How does a small protein grip a surface that mixes oily side chains with charged ones? Covering the oily groups is favorable, but any charge covered along the way loses its water and needs a new partner. The target here is NosL, a copper-binding lipoprotein from Betaproteobacteria, and the binder is a 118-residue nanobody. All structures and effects below are computed predictions, judged where the two proteins meet, and none is measured.

The target: MRRLRLALALATVLLAAACGSGSGPEAPPPPPQAVTAESVGHYCGMTLNEHNGPKGQLFLTGRAAPVWFSSIKQVFAYTLLPEEPKTISAIYVNDMSTAGPDGAPDPAAWIDARQAVYVIEGRFIGGMGAEDAMPFSQRADAESFAQTHGGRVVSFADVPEAYVFAQ

The starting binder: QVQLQESGGGLVQAGGSLRLSCAASGTTFIILYMGWYRQAPGKEREFVATILGNGRTNYADSVKGRFTISRDNAKNTVYLQMNSLKPEDTAVYYCAVLVDSPSLSLYWGQGTQVTVSS

The two are predicted to dock like this:
């Protein structure tokens, strides 16, 4: 009774865990990962937990570890700079629709950066202590944010390079 | 707001060495990385090397093992040590500095000519 119950429980759990790894020939993009104490911003070289405001993470094709960003403009800079790899499988940004009164989004709320809308050219200060692009899952939330903080709502594809790199 | 001054270019024979310097000056800013790009006549500007704020370096494949990037944070100065120079390294070399706060900005130096004779 005691030996059979333990063996059955351990075997069942292990087999169920093994069946959960469903990598196929064309595996889906990696899901977003949680920020940890080891999550270091690609450009700033500091831990993401030291910064307020929305964060970014980006996966290169064939890589399991994300590239971390302490601001949303840095995500766009990575995609624009010619020295950075361009084989990108996924880009995620924190959803500012989850932000509380302190302007900090839920750190676990990640959305597809290419599907988000952005408030740009506003007065809101991001994680690097500077104006930043503010990503939203819902256009209505972005429009409401822009009414309060200024700026304009654009898609991912319409974020201008001249906005990303102040000139 | 940020001014970049390159120096150290010149004419050198193949197999020789040069050391480029770029000093960043201006108002207060946070340097995210410093680096070097180059442009040969009739070609697009290409990446050479960068050094990030945490000291991590990255090199173009064509210069790995021959070029070394370093920085002096007290002087806000980046260096490119170029050894075993080849005629194909002939180009105008541009310092590039990515800064943040008060805004994300990419600054370019005026360029310094490097000519490697065979």
């Amino acid at each position: 009774m005691r030996r059979l119950r333990l063996a059955l429980a351990l075997a069942t759990v292990l087999l169920a865990a093994a069946c959960g790894s469903g990598s196929g020939p064309e595996a889906p993009p990696p899901p977003p990962q949680a920020v940890t104490a080891e999550s270091v911003g690609h450009y700033c070289g500091m831990t993401l937990n030291e910064h307020n405001g929305p964060k970014g993470q980006l996966f290169l094709t064939g890589r399991a570890a994300p590239v971390w960003f302490s601001s949303i403009k840095q995500v766009f800079a990575y995609t624009l700079l010619p020295e950075e790899p361009k084989t990108i499988s996924a880009i995620y940004v924190n959803d500012m629709s989850t932000a509380g009164p302190d302007g900090a989004p839920d750190p676990a709320a990640w959305i597809d950066a290419r599907q988000a809308v952005y408030v740009i050219e506003g007065r809101f200060i991001g994680g690097m202590g500077a104006e930043d692009a503010m990503p939203f899952s819902q256009r209505a939330d972005a429009e409401s944010f822009a009414q309060t903080h200024g700026g304009r709502v654009v898609s991912f594809a319409d974020v201008p390079e001249a906005y990303v790199f102040a000139q | 707001q940020v001014q970049l001054q390159e120096s150290g270019g010149g004419l050198v024979q193949a197999g020789g060495s040069l050391r480029l310097s770029c000093a960043a000056s201006g108002t207060t800013f946070i340097i995210l990385y410093m680096g070097w790009y180059r442009q040969a006549p009739g070609k697009e500007r290409e990446f050479v090397a960068t050094i990030l704020g945490n000291g991590r370096t990255n090199y173009a494949d064509s210069v790995k093992g021959r070029f070394t990037i370093s920085r002096d944070n007290a002087k806000n100065t980046v260096y490119l040590q170029m050894n075993s120079l080849k005629p194909e390294d002939t180009a105008v070399y541009y310092c590039a500095v990515l800064v943040d706060s008060p805004s994300l900005s990419l600054y370019w130096g005026q360029g310094t000519q490097v000519t490697v004779s065979s």

Numbering runs sequentially along each chain, without an antibody scheme. Every edit is to the binder, and each candidate is made from and compared with the template, the best design so far.

Would Y33F in CDR1, with S101V and L106V in CDR3, be a step backward? Yes, predicted binding worsens greatly, and no reliable complex emerges. Phenylalanine lacks the hydroxyl that lets Y33 hydrogen-bond to the target's E83, and valine shortens L106, which rests on the target's F165. S101 only grazes the target. Any of the three edits could be responsible.

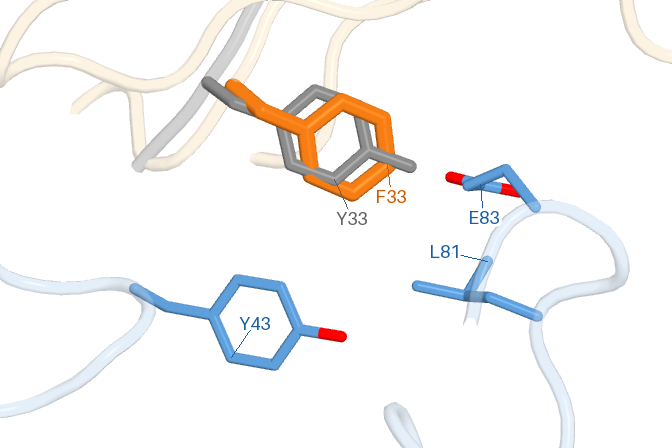
Y33F near the target's Y43, L81 and E83, with the old side chain gray, the new one orange and target residues blue. Here and below, any dashes link polar atoms that lie close in one sampled model; only those that persist from model to model count as bonds in the text.

Is predicted binding lower or higher after L52Y and G53E in CDR2, plus S101G? Far lower, with no trustworthy placement of the binder. L52 lies against the target's H42, while G53 has no lasting contact. A bulkier ring, a new acid near the target's E83 and E84, and a looser CDR3 are all possible causes.

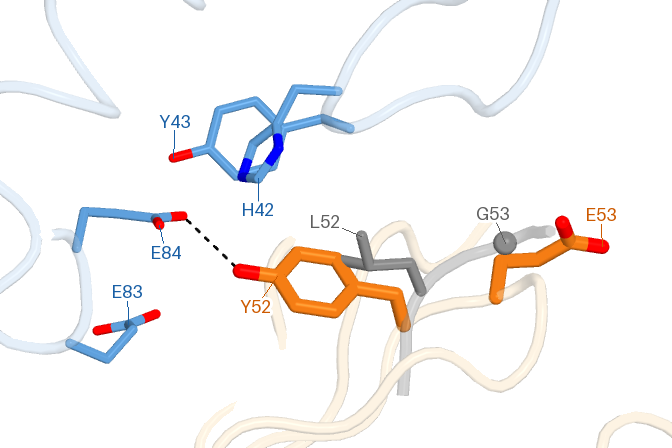
L52Y and G53E with the target's H42, Y43, E83 and E84.

True or false: M34L in CDR1 and D100N in CDR3 make a weaker binder. False, it is predicted to be much stronger. Position 34 has no steady contact before or after. N100 keeps the aspartate's contact with the target's M128 and adds a hydrogen bond to Q74. The binder's L32 now reaches M128 too, and its P102 forms a backbone hydrogen bond with the target's E131. Shedding a negative charge may help the loop settle near that glutamate, though neither edit is tested alone. This candidate becomes the template.

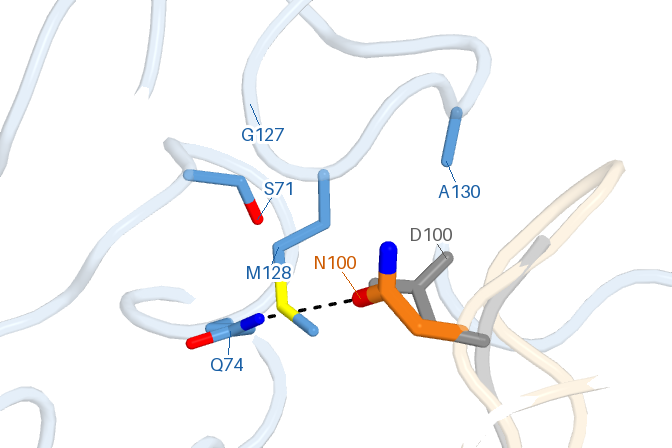
D100N among the target's S71, Q74, G127, M128 and A130.

If a variant with I30M, L32T and S101Y were built, would it beat the template? Probably not; it is predicted to fall far short, without a dependable pose. In CDR1, I30 touches the target's M128, and L32 spans Y43, C44 and M128. A small, polar threonine may serve that oily patch poorly, although the other edits cloud the inference.

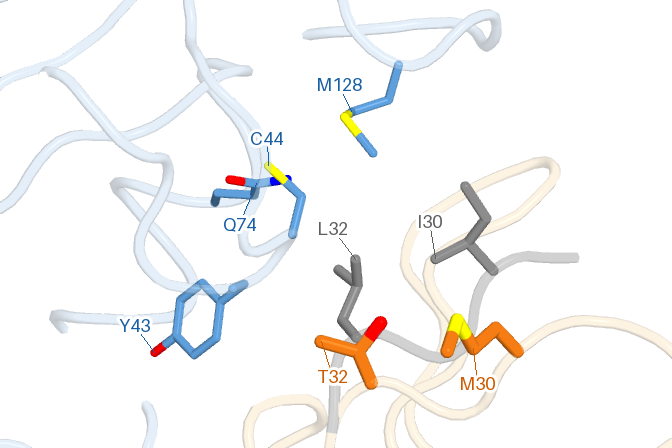
L32T and I30M beside the target's Y43, C44, Q74 and M128.

Do L32F, L98V and L104F strengthen or weaken the complex? They weaken it sharply in the prediction, leaving its arrangement uncertain. Three contacting leucines change shape at once: L32, L98 against the target's Y43 and F165, and L104 against K73, Q74 and F165. All stay hydrophobic, so oiliness alone seems insufficient.

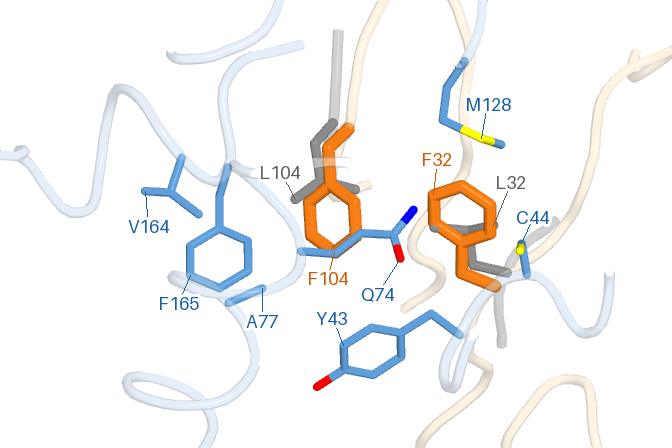
L104F and L32F with the target's Y43, C44, Q74, A77, M128, V164 and F165.

Would T50R and N54A in CDR2, with L104Y, set the binder back? Yes, predicted binding falls steeply, and the binder cannot be placed with confidence. T50 only brushes the target's E83, and N54 touches G45. Arginine might pair with E83, but it needs room, as does a tyrosine at 104. No dependable new contacts show which edit is at fault.

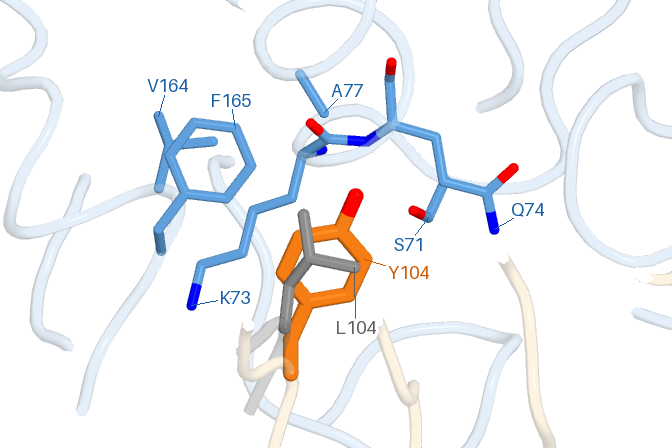
L104Y among the target's S71, K73, Q74, A77, V164 and F165.

Is predicted binding lower or higher after L52F and R56K, both in CDR2? Lower. F52 extends the leucine's contact with the target's H42 to Y43 and E84, while K56 gives up a faint touch on H42. The binder's T50 gains contact with the target's E83, but its N54 leaves G45. These contacts do not clearly explain the decline.

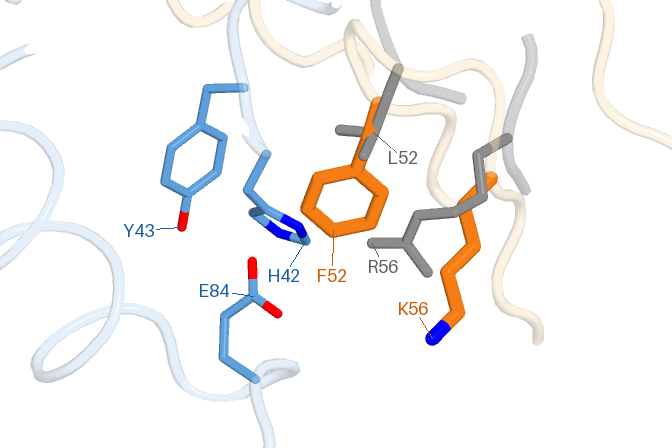
L52F and R56K near the target's H42, Y43 and E84.

True or false: Y33L, R56K and S101Y together weaken binding. False, they are predicted to strengthen it. L33 gives up the tyrosine's hydrogen bond to the target's E83 and only skims Y43 and L81, while K56 has no steady contact. Y101 settles against the target's G129, where the lack of a side chain can let a ring approach the backbone.

Elsewhere, the binder's T50 meets the target's E83, its N58 hydrogen-bonds to the E83 backbone, and its L52 reaches Y43, although N54 and L98 each lose a contact. The smaller residue at 33 may let CDR2 reseat, but credit belongs to the set. All three edits pass into the new template.

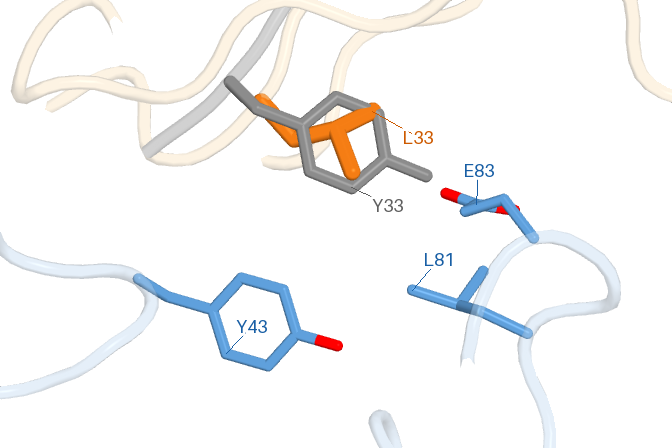
Y33L beside the target's Y43, L81 and E83.

Would a variant carrying N54I and L104R outdo the template? Probably not; predicted binding is far poorer, with no credible complex. N54 is only marginally in contact, but L104 lies against the target's K73 and Q74. Arginine there could bring a positive charge close to the lysine, a plausible but unproven penalty.

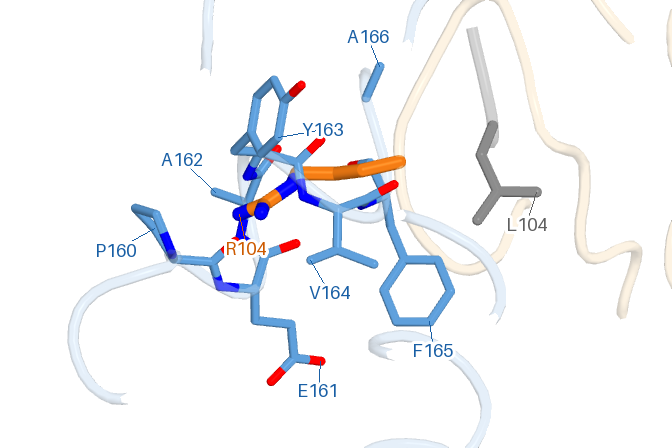
L104R, laid onto the earlier design's pose, with the target's P160 through A166.

Do L33E, L104F and S105N strengthen or weaken the complex? They are predicted to weaken it. F104 adds contacts with the target's A77, V164 and F165, and N105 keeps the serine's hydrogen bond to the A166 backbone. However, E33 sits near the target's E83 and E84, where like charges probably repel. The binder's I30 and L32 also lose the target's M128, and its Y101 loses G129.

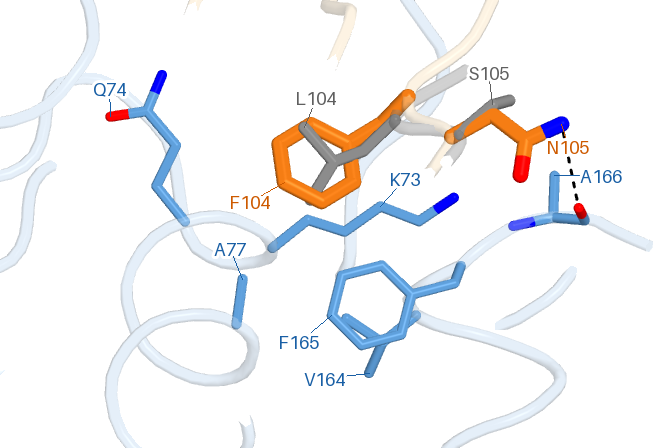
L104F and S105N with the target's K73, Q74, A77, V164, F165 and A166.

Would L32F, N100T and S105F be a step backward? Yes, a large one in predicted binding, and the pose is unresolved. L32 and N100 both contact the target's M128, and phenylalanine cannot make the side-chain hydrogen bond that S105 offers the target's A166. L32F again accompanies a collapse, which suggests crowding without proving it.

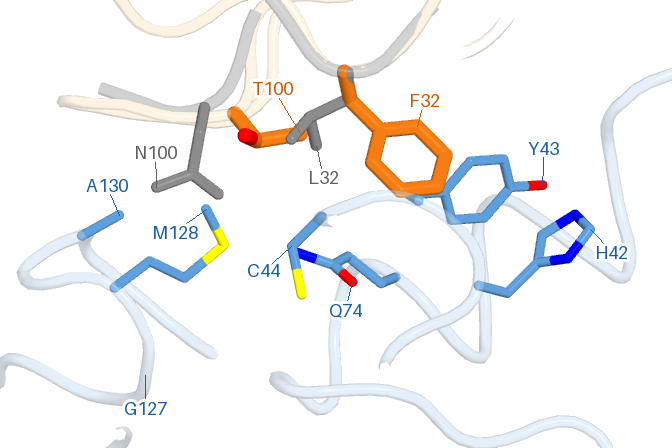
L32F and N100T, laid onto the earlier design's pose, near the target's H42, Y43, C44, Q74, G127, M128 and A130.

Is predicted binding lower or higher after L98N and Y101P? Much lower, with no convincing docked arrangement. Asparagine replaces a leucine that leans on the target's F165, and proline removes the ring lying on G129. Consecutive prolines at binder positions 101 and 102 may also distort CDR3.

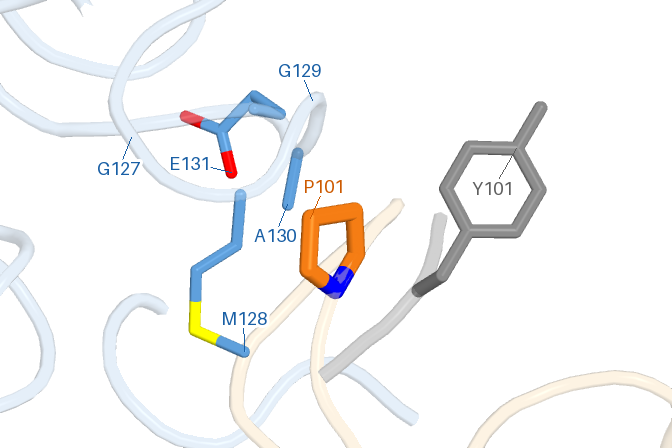
Y101P, laid onto the earlier design's pose, beside the target's G127 through E131.

True or false: L33I and S103A make a weaker binder. True, according to the prediction. I33 sits more firmly on the target's Y43 than leucine does, but A103 cannot keep the serine's hydrogen bond to E131. The binder's Y101 also slips off the target's G129. The losses in CDR3 may together outweigh the gain.

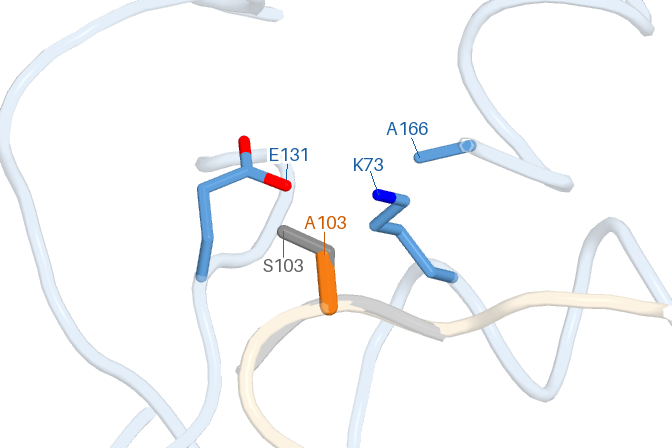
S103A near the target's K73, E131 and A166.

If built, would the N54A, N100S and S103T variant beat the template? Probably not; they are predicted to be even. A54 remains peripheral, and S100 still touches the target's M128. T103 retains a hydroxyl, bonding to the target's E131 and now K73 as well. Position 100 thus seems to accept a small neutral residue other than asparagine.

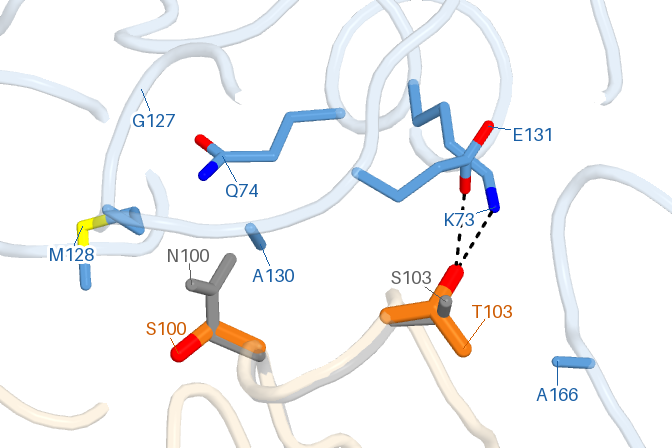
S103T and N100S with the target's K73, Q74, G127, M128, A130, E131 and A166.

Do T50N, L52I and S103A strengthen or weaken the complex? Neither, by prediction. N50 turns a simple contact with the target's E83 into a hydrogen bond, and I52 still covers H42 and Y43. The binder's N54 gains a backbone partner in the target's H42, while its N58 loses one in E83. A103 again forfeits the bond to the target's E131, so that bond is either dispensable or compensated here.

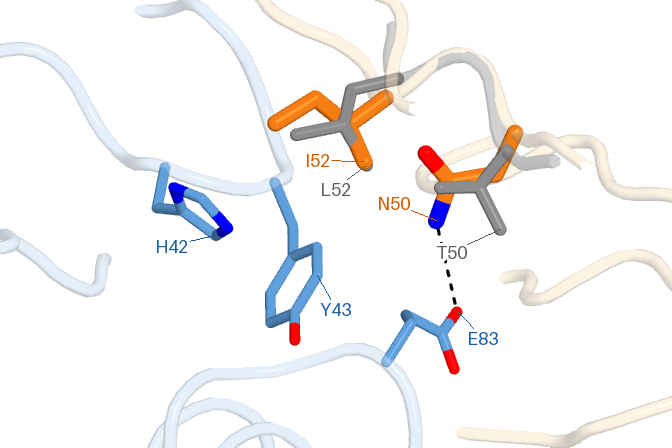
L52I and T50N beside the target's H42, Y43 and E83.

Would L33R, P102G and L104I cost the binder ground? Yes, predicted binding worsens greatly. R33 forms a salt bridge with the target's E83, and I104 still touches K73 and Q74. Yet the backbone hydrogen bonds from binder positions 102 and 104 to the target's E131 and A166 vanish, and the binder's I30, L32 and N100 all leave M128. One salt bridge apparently cannot repay so much lost fit.

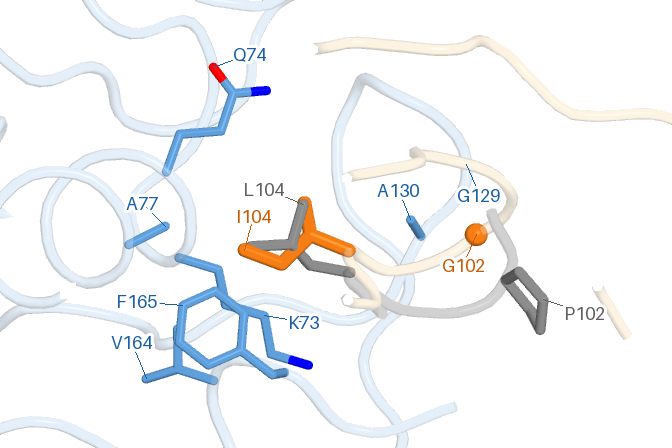
L104I and P102G with the target's K73, Q74, A77, G129, A130, V164 and F165.

Is predicted binding lower or higher after T50K and L104F? Neither; it is essentially the same. K50 adds salt bridges with the target's E83 and E84, and F104 again reaches A77, V164 and F165. Against that, the backbone bond from position 104 to the target's A166 goes, as do the binder's N58 bond to E83 and its I30 and L32 contacts with M128. Gains and losses appear to cancel.

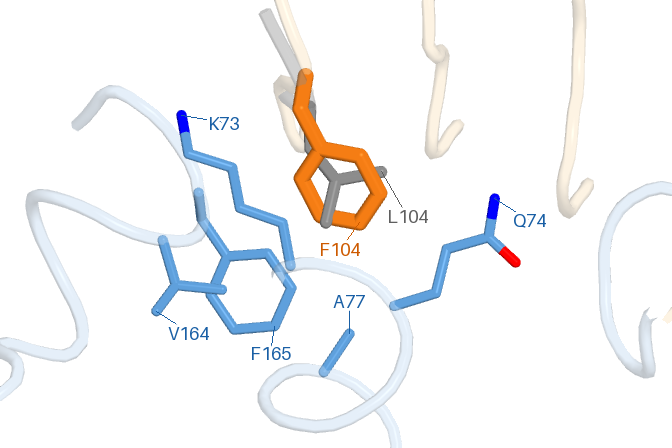
L104F among the target's K73, Q74, A77, V164 and F165.

The best design overall therefore carries Y33L, M34L, R56K, D100N and S101Y. It has a confidently modelled interface and far better predicted binding than the start.

Its sequence: QVQLQESGGGLVQAGGSLRLSCAASGTTFIILLLGWYRQAPGKEREFVATILGNGKTNYADSVKGRFTISRDNAKNTVYLQMNSLKPEDTAVYYCAVLVNYPSLSLYWGQGTQVTVSS

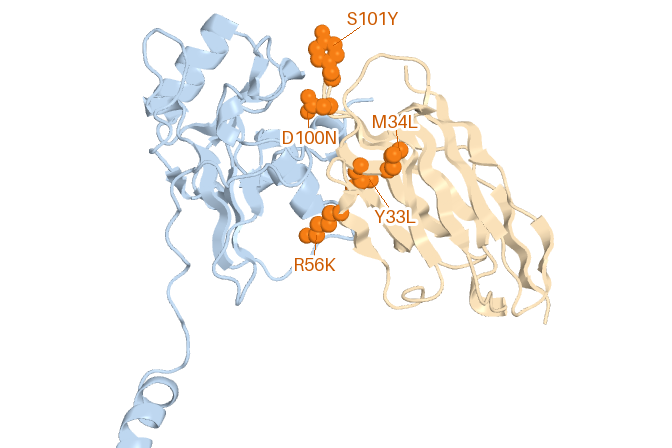
The final complex, with the target pale blue, the binder pale orange and side chains that differ from the start as orange spheres.

What, then, does this target want? The predictions favor hydrophobic cover of its Y43, M128 and F165, supplied by the binder's I30, L32, L52, L98 and L106. In CDR3 they favor a small neutral residue at 100, tyrosine at 101 against the target's G129, and P102 and L104 holding backbone hydrogen bonds to the target's E131 and A166. Small polar side chains at binder positions 103 and 105 add bonds to those same residues. The target's E83 is met by the binder's Y37, F47, T50 and N58, with leucine suitable at 33.

The predictions argue against acids at binder positions 33 and 100, against reshaping L32, and against trading the M128 contacts and backbone bonds for a larger ring or a salt bridge. Because every candidate combines edits, these position-by-position preferences remain inferences.